The target is PmiA, a phagosome maturation inhibitor from Mycobacteriaceae.

Target sequence: MTTLEDFFLSPEAALAPGAAPPVNPFTDDDALLEAQIIEVRYDGIRSVLGIILEMRLAERISESSTALIVASEVTHYSWKQVDRKGGRTAWTIIGSVPEPNGPGVKLQLTLSPSAALSFTSNRASFYSVRINELENAAPPDYVEESLSEIRNGIARWNSEVDVVHSVCGV

Starting nanobody, numbered sequentially along the chain: EVQLVESGGGLVQAGESLRLSCAASGSTLPFIMEGWYRQPPGKQREGVAAIFSDDYKIYAESVKGRFAISKANAKNTVYLQMNSLRPEDTAVYYCKVENRRGIYWGQGTQVTVSS

Structure prediction before any mutation:
């Protein structure tokens, strides 16, 4: 049984035998358009950044409910947002811009309504994954639903997953 | 179009060694990652080892200490040295490479380890 967290914690997760996605987030502009940021996790001991993405509304990579970016040997990451004044929002990617000419991986994400997430790392992996209970459900309404309903309707680190796509950047 | 040809498989006794080779042709782009995968009888394909363009190497836990991945860039060839082979290593072994345009697989080479 493989969980989403196993890909974040395990170095050999980059061996996952997923198919190539239709666009590569580490080389192709706007590969992640309309995906939503669920969670950003940084492991300071290993310098590893994890980004959980809601994919059910994504335009370009649409074969599964969920994706995970794992950036390894991170030298920079930044989350910047407007003050939501306690409000909740779906942080939707309206631009994703990779730096394809290396060395390493740099990715800049522009988020609606107003946020930005970026990182620089020596390596990164992208995994799109299926989570059985989510594949045929709409993503939750972050404004109208309770936190309990939202959390039950999205991917979590302990969600069991099957890999659909995998691709690496360096 | 990238084409990959694996070689070096065969039948061996437990405890012996084999070296697999994967020769790449038709590539005009640098490889980001080169790897070895295997499909045991009746099981799904699983990752064995990978080497990245910065020489970072990863191994499946089941092969650490026994297998070593390496590459010869001048020959466009990636190798898998398989030592201390066990019957559980019996599988079709596939070469995989990734460049910025896609992921490419070889046709596979059979490795059979008898007890």
């Amino acid at each position: 049984m493989t969980t989403l967290e196993d890909f974040f914690l395990s170095p050999e997760a980059a061996l996952a035998p997923g198919a190539a996605p239709p666009v590569n987030p580490f080389t192709d502009d706007d590969a992640l358009l309309e995906a939503q940021i669920i969670e950003v996790r940084y492991d300071g001991i290993r310098s590893v950044l994890g980004i959980i993405l809601e994919m059910r509304l994504a335009e370009r990579i649409s074969e599964s409910s969920t994706a995970l970016i794992v950036a390894s040997e991170v030298t920079h990451y930044s989350w910047k947002q407007v003050d939501r004044k306690g409000g909740r929002t779906a942080w939707t990617i309206i631009g994703s811009v990779p730096e394809p000419n290396g060395p390493g991986v740099k990715l800049q994400l522009t988020l609606s309504p107003s946020a930005a997430l970026s990182f620089t790392s020596n390596r990164a992996s992208f995994y799109s994954v299926r989570i059985n209970e989510l594949e045929n459900a709409a993503p939750p309404d972050y404004v109208e639903e309770s936190l309990s309903e939202i959390r039950n309707g999205i991917a979590r680190w302990n969600s069991e997953v099957d890999v659909v796509h995998s691709v690496c950047g360096v | 179009e990238v084409q990959l040809v694996e070689s070096g498989g065969g039948l061996v006794q437990a405890g012996e060694s084999l070296r697999l080779s994967c020769a790449a042709s038709g590539s005009t782009l640098p490889f980001i990652m080169e790897g070895w995968y295997r499909q045991p009888p009746g099981k799904q394909r699983e990752g064995v080892a990978a080497i990245f363009s910065d020489d970072y190497k990863i191994y499946a836990e089941s092969v650490k200490g026994r297998f070593a991945i390496s590459k010869a860039n001048a020959k466009n060839t990636v190798y898998l040295q398989m030592n201390s082979l066990r019957p559980e290593d019996t599988a079709v072994y596939y070469c995989k490479v990734e460049n910025r345009r896609g992921i490419y697989w070889g046709q596979g080479t059979q490795v059979t380890v008898s007890s």

All structures and changes in binding described here are computed, not measured.

## Candidate 1

The binder's Ile32 goes to Leu, Asp54 to Lys and Lys96 to Asn. Ile32 rests on the target's Cys168, Gly169 and Val170, Asp54 forms a salt bridge with its Arg123, and Lys96 grazes its Ala16 and Ser166.

This variant is one to drop, predicted to bind far worse, and the starting design remains the template. No reliable pose emerges. A likely cause is the positive lysine now facing the target's Arg123, though the other substitutions may contribute.

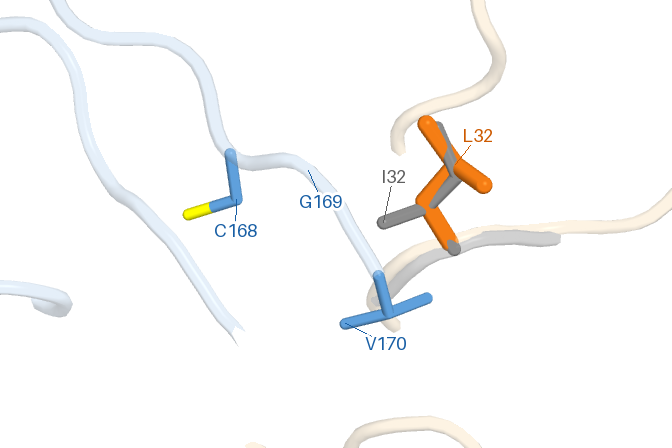
Ile32 to Leu, overlaid on the template's pose by the target's Cys168, Gly169 and Val170, with the old side chain gray, the new one orange and target residues blue. These views use one predicted model apiece and draw its polar contacts as dashes; a bond that most other predictions lack is treated as absent in the text.

## Candidate 2

The binder's Met33 goes to Tyr, Glu98 to Gln and Arg101 to Gly. Only Glu98 has steady contacts, lying against the target's Val167 and Cys168 and hydrogen bonding to the latter's backbone.

With these substitutions, the binder is expected to bind more tightly, and all three enter the template. Tyr33 meets the target's Cys168 and hydrogen bonds to its Ala14 backbone. Gln98 keeps the bond to Cys168, while Gly101 stays out of contact. Putting position 33 to use plausibly outweighs some lost contacts elsewhere, but its share is not isolated.

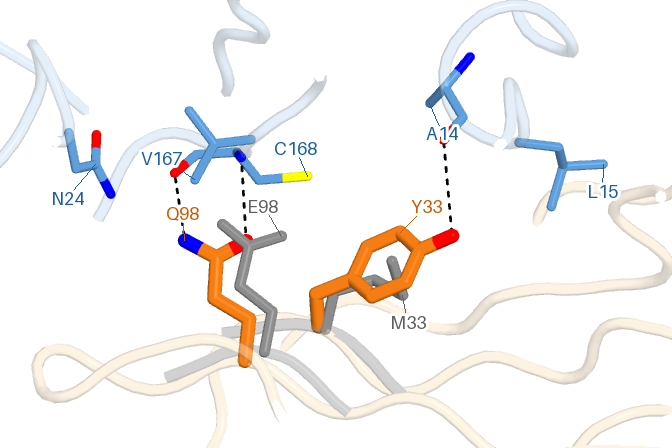
Glu98 to Gln and Met33 to Tyr, with the target's Ala14, Leu15, Val167 and Cys168.

## Candidate 3

The binder's Phe31 goes to Leu, Tyr33 to Phe and Gln98 to Glu. Phe31 has no steady partner. Tyr33 and Gln98 both touch the target's Cys168, and bond to the backbone of Ala14 and Cys168 respectively.

Against the target, this variant is predicted to perform worse than the template, which stays. Leu31 makes no steady contact and Glu98 keeps the glutamine's contacts, but Phe33 loses the bond to Ala14. The missing hydroxyl may be responsible, as may the charge restored at 98.

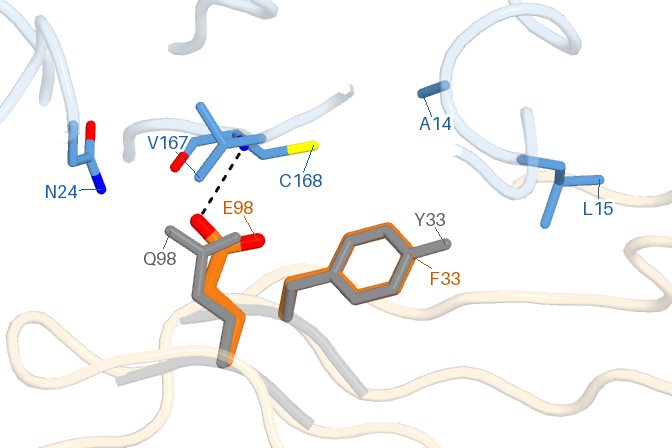
Gln98 to Glu and Tyr33 to Phe, with the target's Ala14, Leu15, Val167 and Cys168.

## Candidate 4

The binder's Tyr59 goes to Glu and Ile103 to Gln. Tyr59, in CDR2, only brushes the target's Glu12 and Leu15. Ile103, in CDR3, lies against its Ala20 and Val167.

The predicted effect on binding is positive, and both join the template. Glu59 remains peripheral, while Gln103 keeps Ala20 and adds a hydrogen bond to the target's Ser166 backbone. An amide suits an available backbone group, which may explain the gain. The binder's Glu61 also gains a backbone hydrogen bond to the target's Glu12, while the binder's Lys64 loses its salt bridge there.

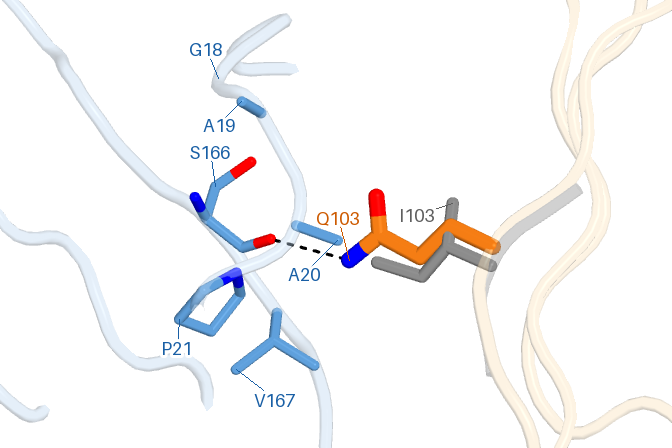
Ile103 to Gln, with the target's Ala20, Ser166 and Val167.

## Candidate 5

The binder's Phe52 goes to Ile and Arg100 to Ile. Phe52 spans the target's Arg123, Cys168 and Val170, and Arg100 reaches its Thr27 and Pro100.

Predicted binding worsens sharply, so the template holds. The variant cannot be placed with confidence. A short, branched isoleucine probably cannot cover the surface that a flat ring does at 52, though position 100 may also matter.

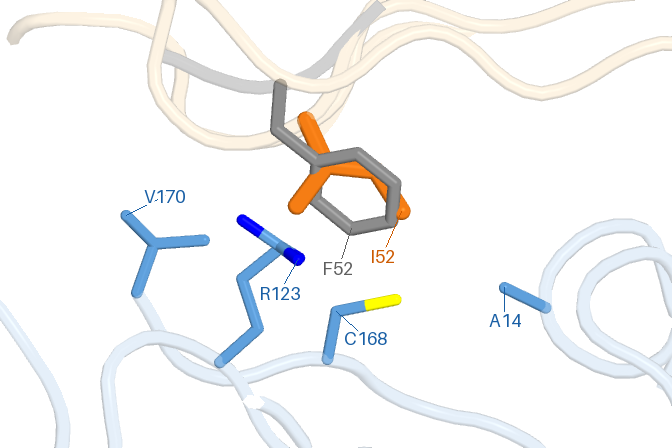
Phe52 to Ile, overlaid on the template's pose by the target's Arg123, Cys168 and Val170.

## Candidate 6

The binder's Ser53 goes to Tyr and Asp54 to Thr, both in CDR2. Ser53 skims the target's Val170, and Asp54 pairs with its Arg123.

This variant is a drop, modelled to bind far worse than the template. Both new side chains merely graze Val170, and the salt bridge is gone. Neutral threonine cannot complement the arginine's charge, and the bulky tyrosine seems to offer nothing in return.

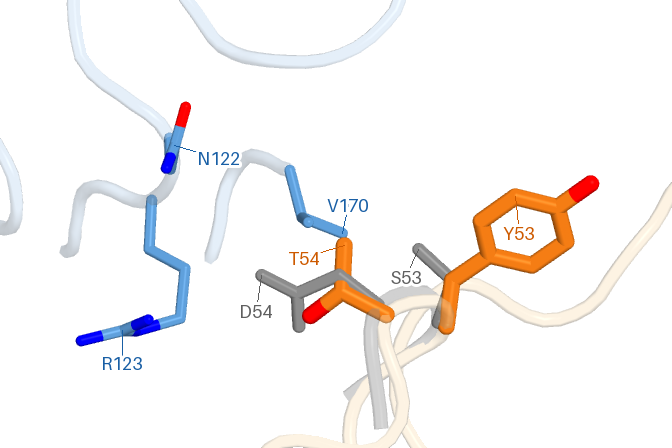
Ser53 to Tyr and Asp54 to Thr, with the target's Arg123 and Val170.

## Candidate 7

The binder's Tyr33 goes to His and Tyr56 to Arg. Tyr33 links the target's Ala14 and Cys168, and Tyr56 leans on its Arg123.

With this pair, the binder is expected to bind much less tightly, and neither is kept. There is no dependable pose. An aromatic ring can lie favorably against an arginine, whereas a second arginine would tend to repel it. The smaller histidine may also fill position 33 poorly.

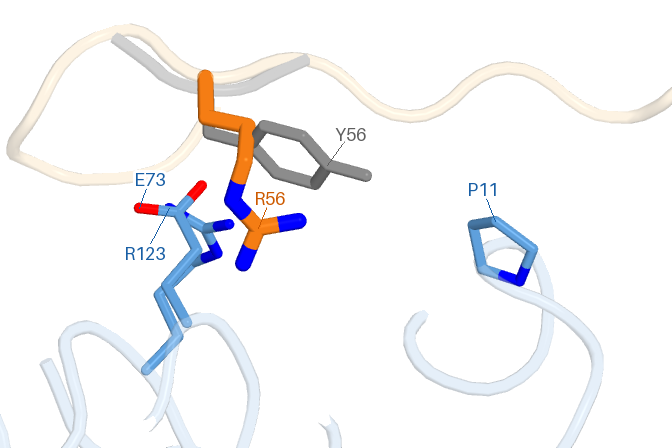
Tyr56 to Arg, overlaid on the template's pose by the target's Pro11, Glu73 and Arg123.

## Candidate 8

The binder's Asp54 goes to Leu and Gln103 to Tyr. Asp54 holds the salt bridge to the target's Arg123, while Gln103 touches its Ala20 and bonds to its Ser166 backbone.

The variant is predicted to perform far worse than the template and is set aside. Its placement is uncertain. Leucine cannot form the salt bridge, and tyrosine may be too large to reproduce the glutamine's bond, so two polar anchors may go at once.

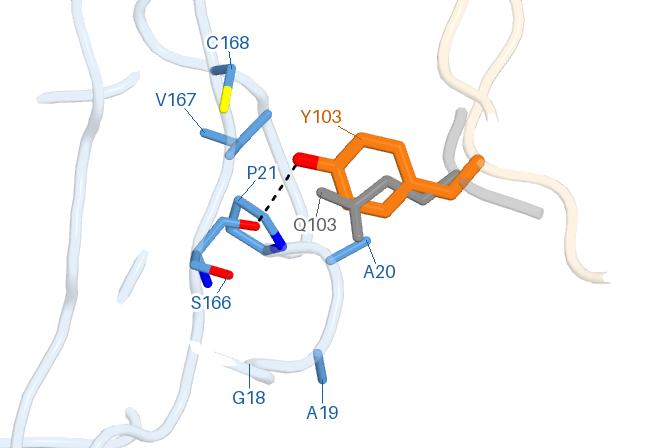
Gln103 to Tyr, with the target's Ala20, Ser166 and Val167.

## Candidate 9

The binder's Ser53 goes to Gly and Ile58 to Leu. Ser53 lightly touches the target's Val170, and Ile58 sits on its helical Ala14 and Leu15.

The computed effect on binding is negative, leaving the template unchanged. Gly53 stays marginal, and Leu58 contacts the target's Pro11 instead. The binder also loses the Asp54 salt bridge and the Tyr33 hydrogen bond. Either different branching at 58 or a more flexible glycine could be unsettling CDR2.

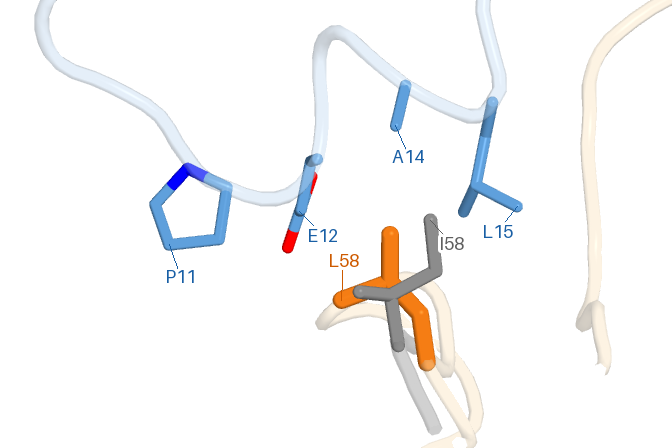
Ile58 to Leu, with the target's Pro11, Ala14 and Leu15.

## Candidate 10

The binder's Asp54 goes to Ala and Lys96 to Ser. Asp54 pairs with the target's Arg123, while Lys96 only skirts its Gly18 and Ser166.

Modelled binding falls steeply, and the template stands. No credible pose results. Every replacement of Asp54 so far has fared far worse, whether positive, polar, greasy or small. That points to the lost negative charge, although each comes with other substitutions.

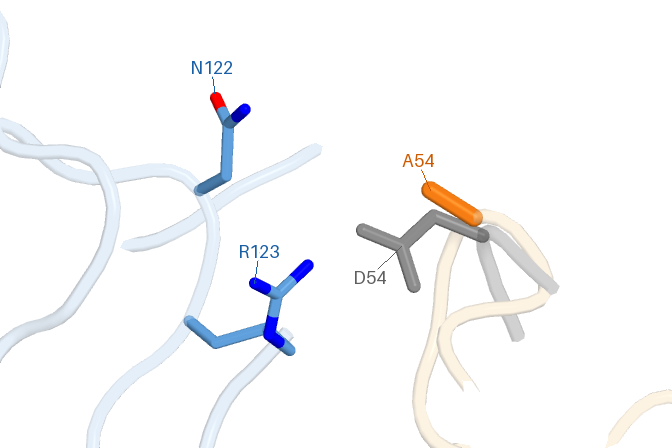
Asp54 to Ala, overlaid on the template's pose by the target's Asn122 and Arg123.

## Candidate 11

The binder's Tyr33 goes to Arg and Tyr56 to Phe. Tyr33 contacts the target's Ala14 and Cys168, and Tyr56 its Arg123.

This variant is predicted to bind far worse and is dropped. Both new residues keep those contacts, including the bond to Ala14. However, the binder's Tyr37, Phe52 and Ile58 lose touch with the target's Leu15, Val170 and Ala14 respectively. A long, charged side chain may disturb this largely nonpolar patch.

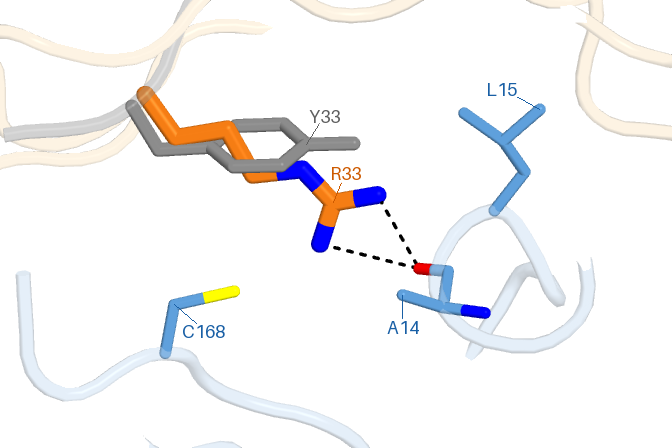
Tyr33 to Arg, with the target's Ala14, Leu15 and Cys168.

## Candidate 12

The binder's Tyr33 and Tyr56 both go to Phe. The first bonds to the target's Ala14 backbone and touches its Cys168, and the second lies along its Arg123.

Without these hydroxyls, the binder is expected to bind less tightly, so the template keeps both tyrosines. The rings hold their contacts, but the Ala14 bond disappears. This candidate differs from the previous one only at 33 and loses less, suggesting that a ring there matters more than the hydrogen bond.

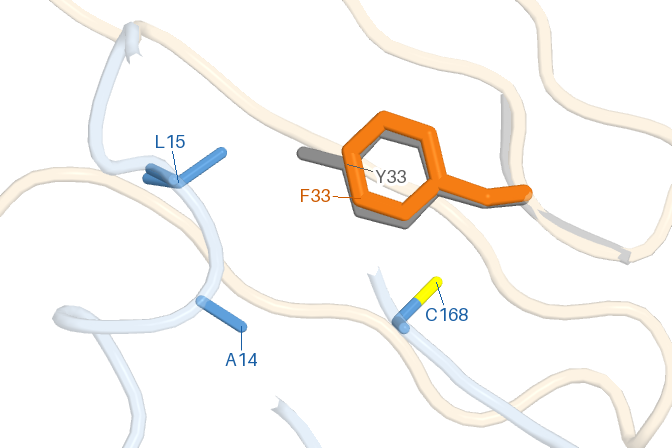
Tyr33 to Phe, with the target's Ala14, Leu15 and Cys168.

## Candidate 13

The binder's Ser53 goes to Asp and Arg100 to Asp. Ser53 brushes the target's Val170, and Arg100 rests against its Thr27 and Pro100.

Against the target, this variant is predicted to perform far worse than the template and is not kept. Asp53 has no steady contact, and Asp100 only grazes the target's Thr27 and Val170. The target is acidic overall, so added negative charge without a partner may be costly.

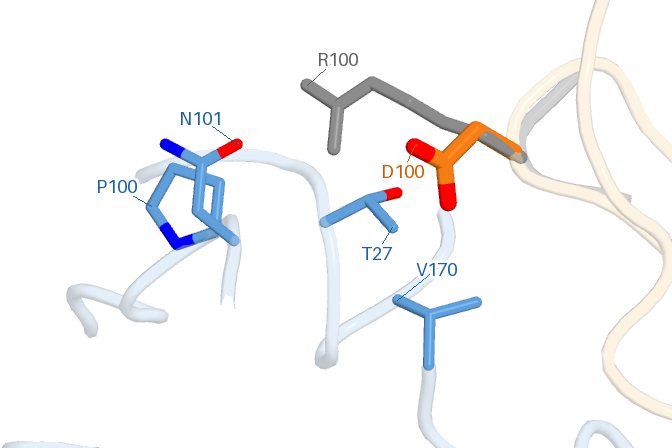
Arg100 to Asp, with the target's Thr27, Pro100 and Val170.

## Candidate 14

The binder's Phe52 goes to Met and Gln98 to Met. Phe52 covers the target's Arg123, Cys168 and Val170, and Gln98 bonds to its Cys168 backbone.

The predicted effect is strongly negative, and the template is retained. The model finds no trustworthy pose. Methionine lacks both the flat face of the ring and the hydrogen-bonding amide, and either loss could be responsible.

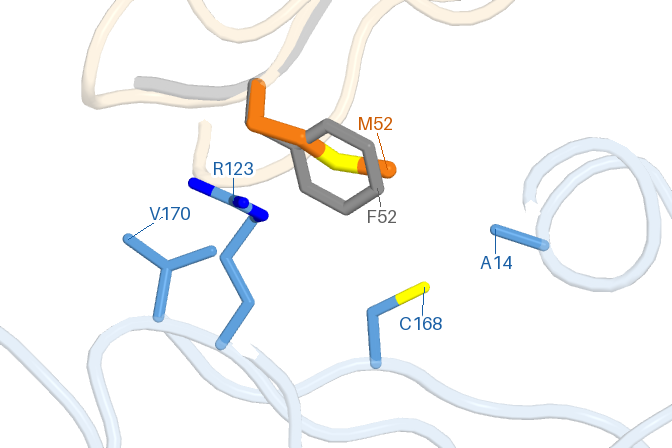
Phe52 to Met, overlaid on the template's pose by the target's Arg123, Cys168 and Val170.

## Candidate 15

The binder's Tyr33 goes to Phe, Phe52 to Asp and Gln98 to Glu. All three touch the target's Cys168, with Tyr33 also reaching its Ala14, and Phe52 its Arg123 and Val170.

Computed binding worsens greatly, and none is carried forward. The pose is unresolved. Candidate 3 shares the substitutions at 33 and 98 with a milder loss, which implicates Asp52. Even near Arg123, an acid seems a poor replacement for the ring.

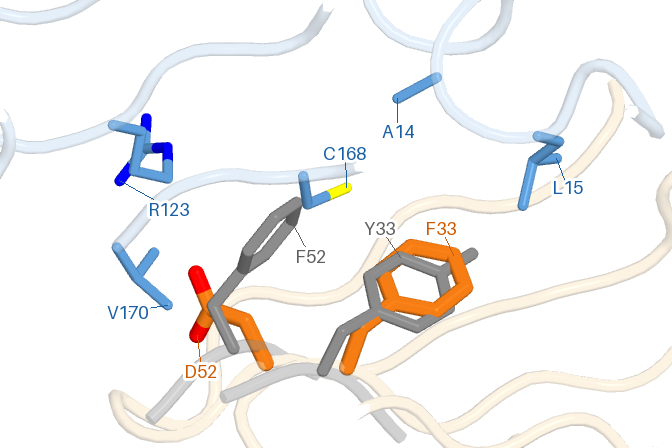
Phe52 to Asp and Tyr33 to Phe, with the target's Ala14, Arg123, Cys168 and Val170.

## Candidate 16

The binder's Phe52 goes to Tyr and Arg100 to Asn. Phe52 lies across the target's Arg123, Cys168 and Val170, and Arg100 meets its Thr27 and Pro100.

This variant is a keeper, predicted to bind better, and becomes the template. Tyr52 preserves the ring's contacts, Asn100 retains Thr27, and the binder's Asp54 now also touches the target's Val170. Tyr33 loses its bond to Ala14, so that bond appears dispensable. The contacts do not clearly explain the gain or assign it to either substitution.

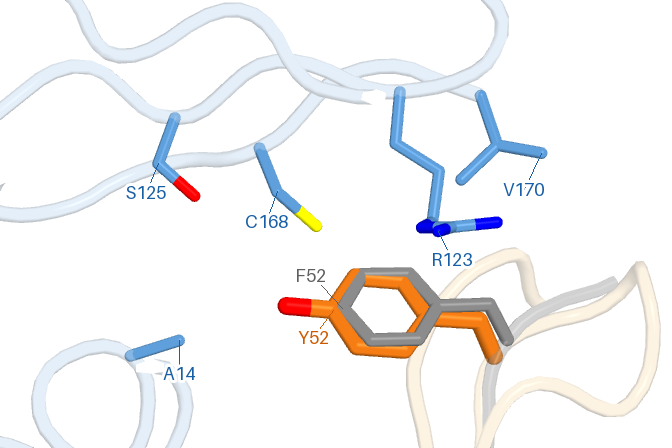
Phe52 to Tyr, with the target's Arg123, Ser125, Cys168 and Val170.

## What the predictions favor

Candidate 16 is the best design overall, with a confidently modelled interface and far better predicted binding than the start. It carries Tyr33, Tyr52, Glu59, Gln98, Asn100, Gly101 and Gln103.

Final sequence: EVQLVESGGGLVQAGESLRLSCAASGSTLPFIYEGWYRQPPGKQREGVAAIYSDDYKIEAESVKGRFAISKANAKNTVYLQMNSLRPEDTAVYYCKVQNNGGQYWGQGTQVTVSS

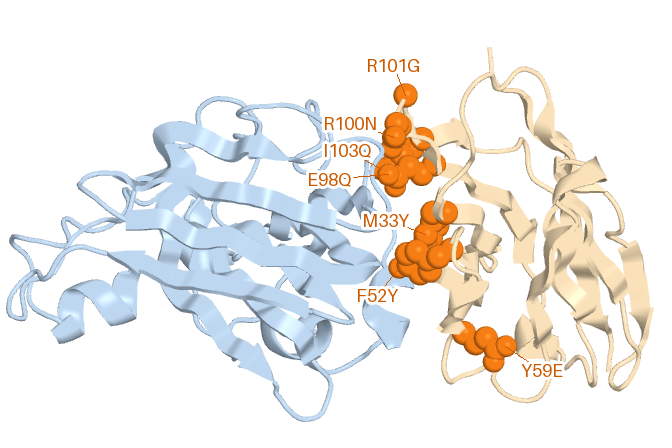
The whole final complex, with the target pale blue, the binder pale orange and side chains that differ from the start as orange spheres.

Because substitutions are always combined, preferences at single positions are inferences. The predictions most consistently favor a CDR2 built around the target's Arg123, with Asp54 for the salt bridge, an aromatic ring at 52 that also covers the target's Cys168 and Val170, and Tyr56 alongside.

They also favor the binder's Tyr33 against the target's Cys168, and its Ile58 on the target's Ala14 and Leu15. In CDR3, neutral amides fit well, with Gln98 and Gln103 bonding to the target's backbone at Cys168 and Ser166, and Asn100 resting on its Thr27.

On the binder, they argue against removing the acid at 54 or the ring at 52, placing arginine at 33 or 56, and adding aspartate at 53 and 100 together.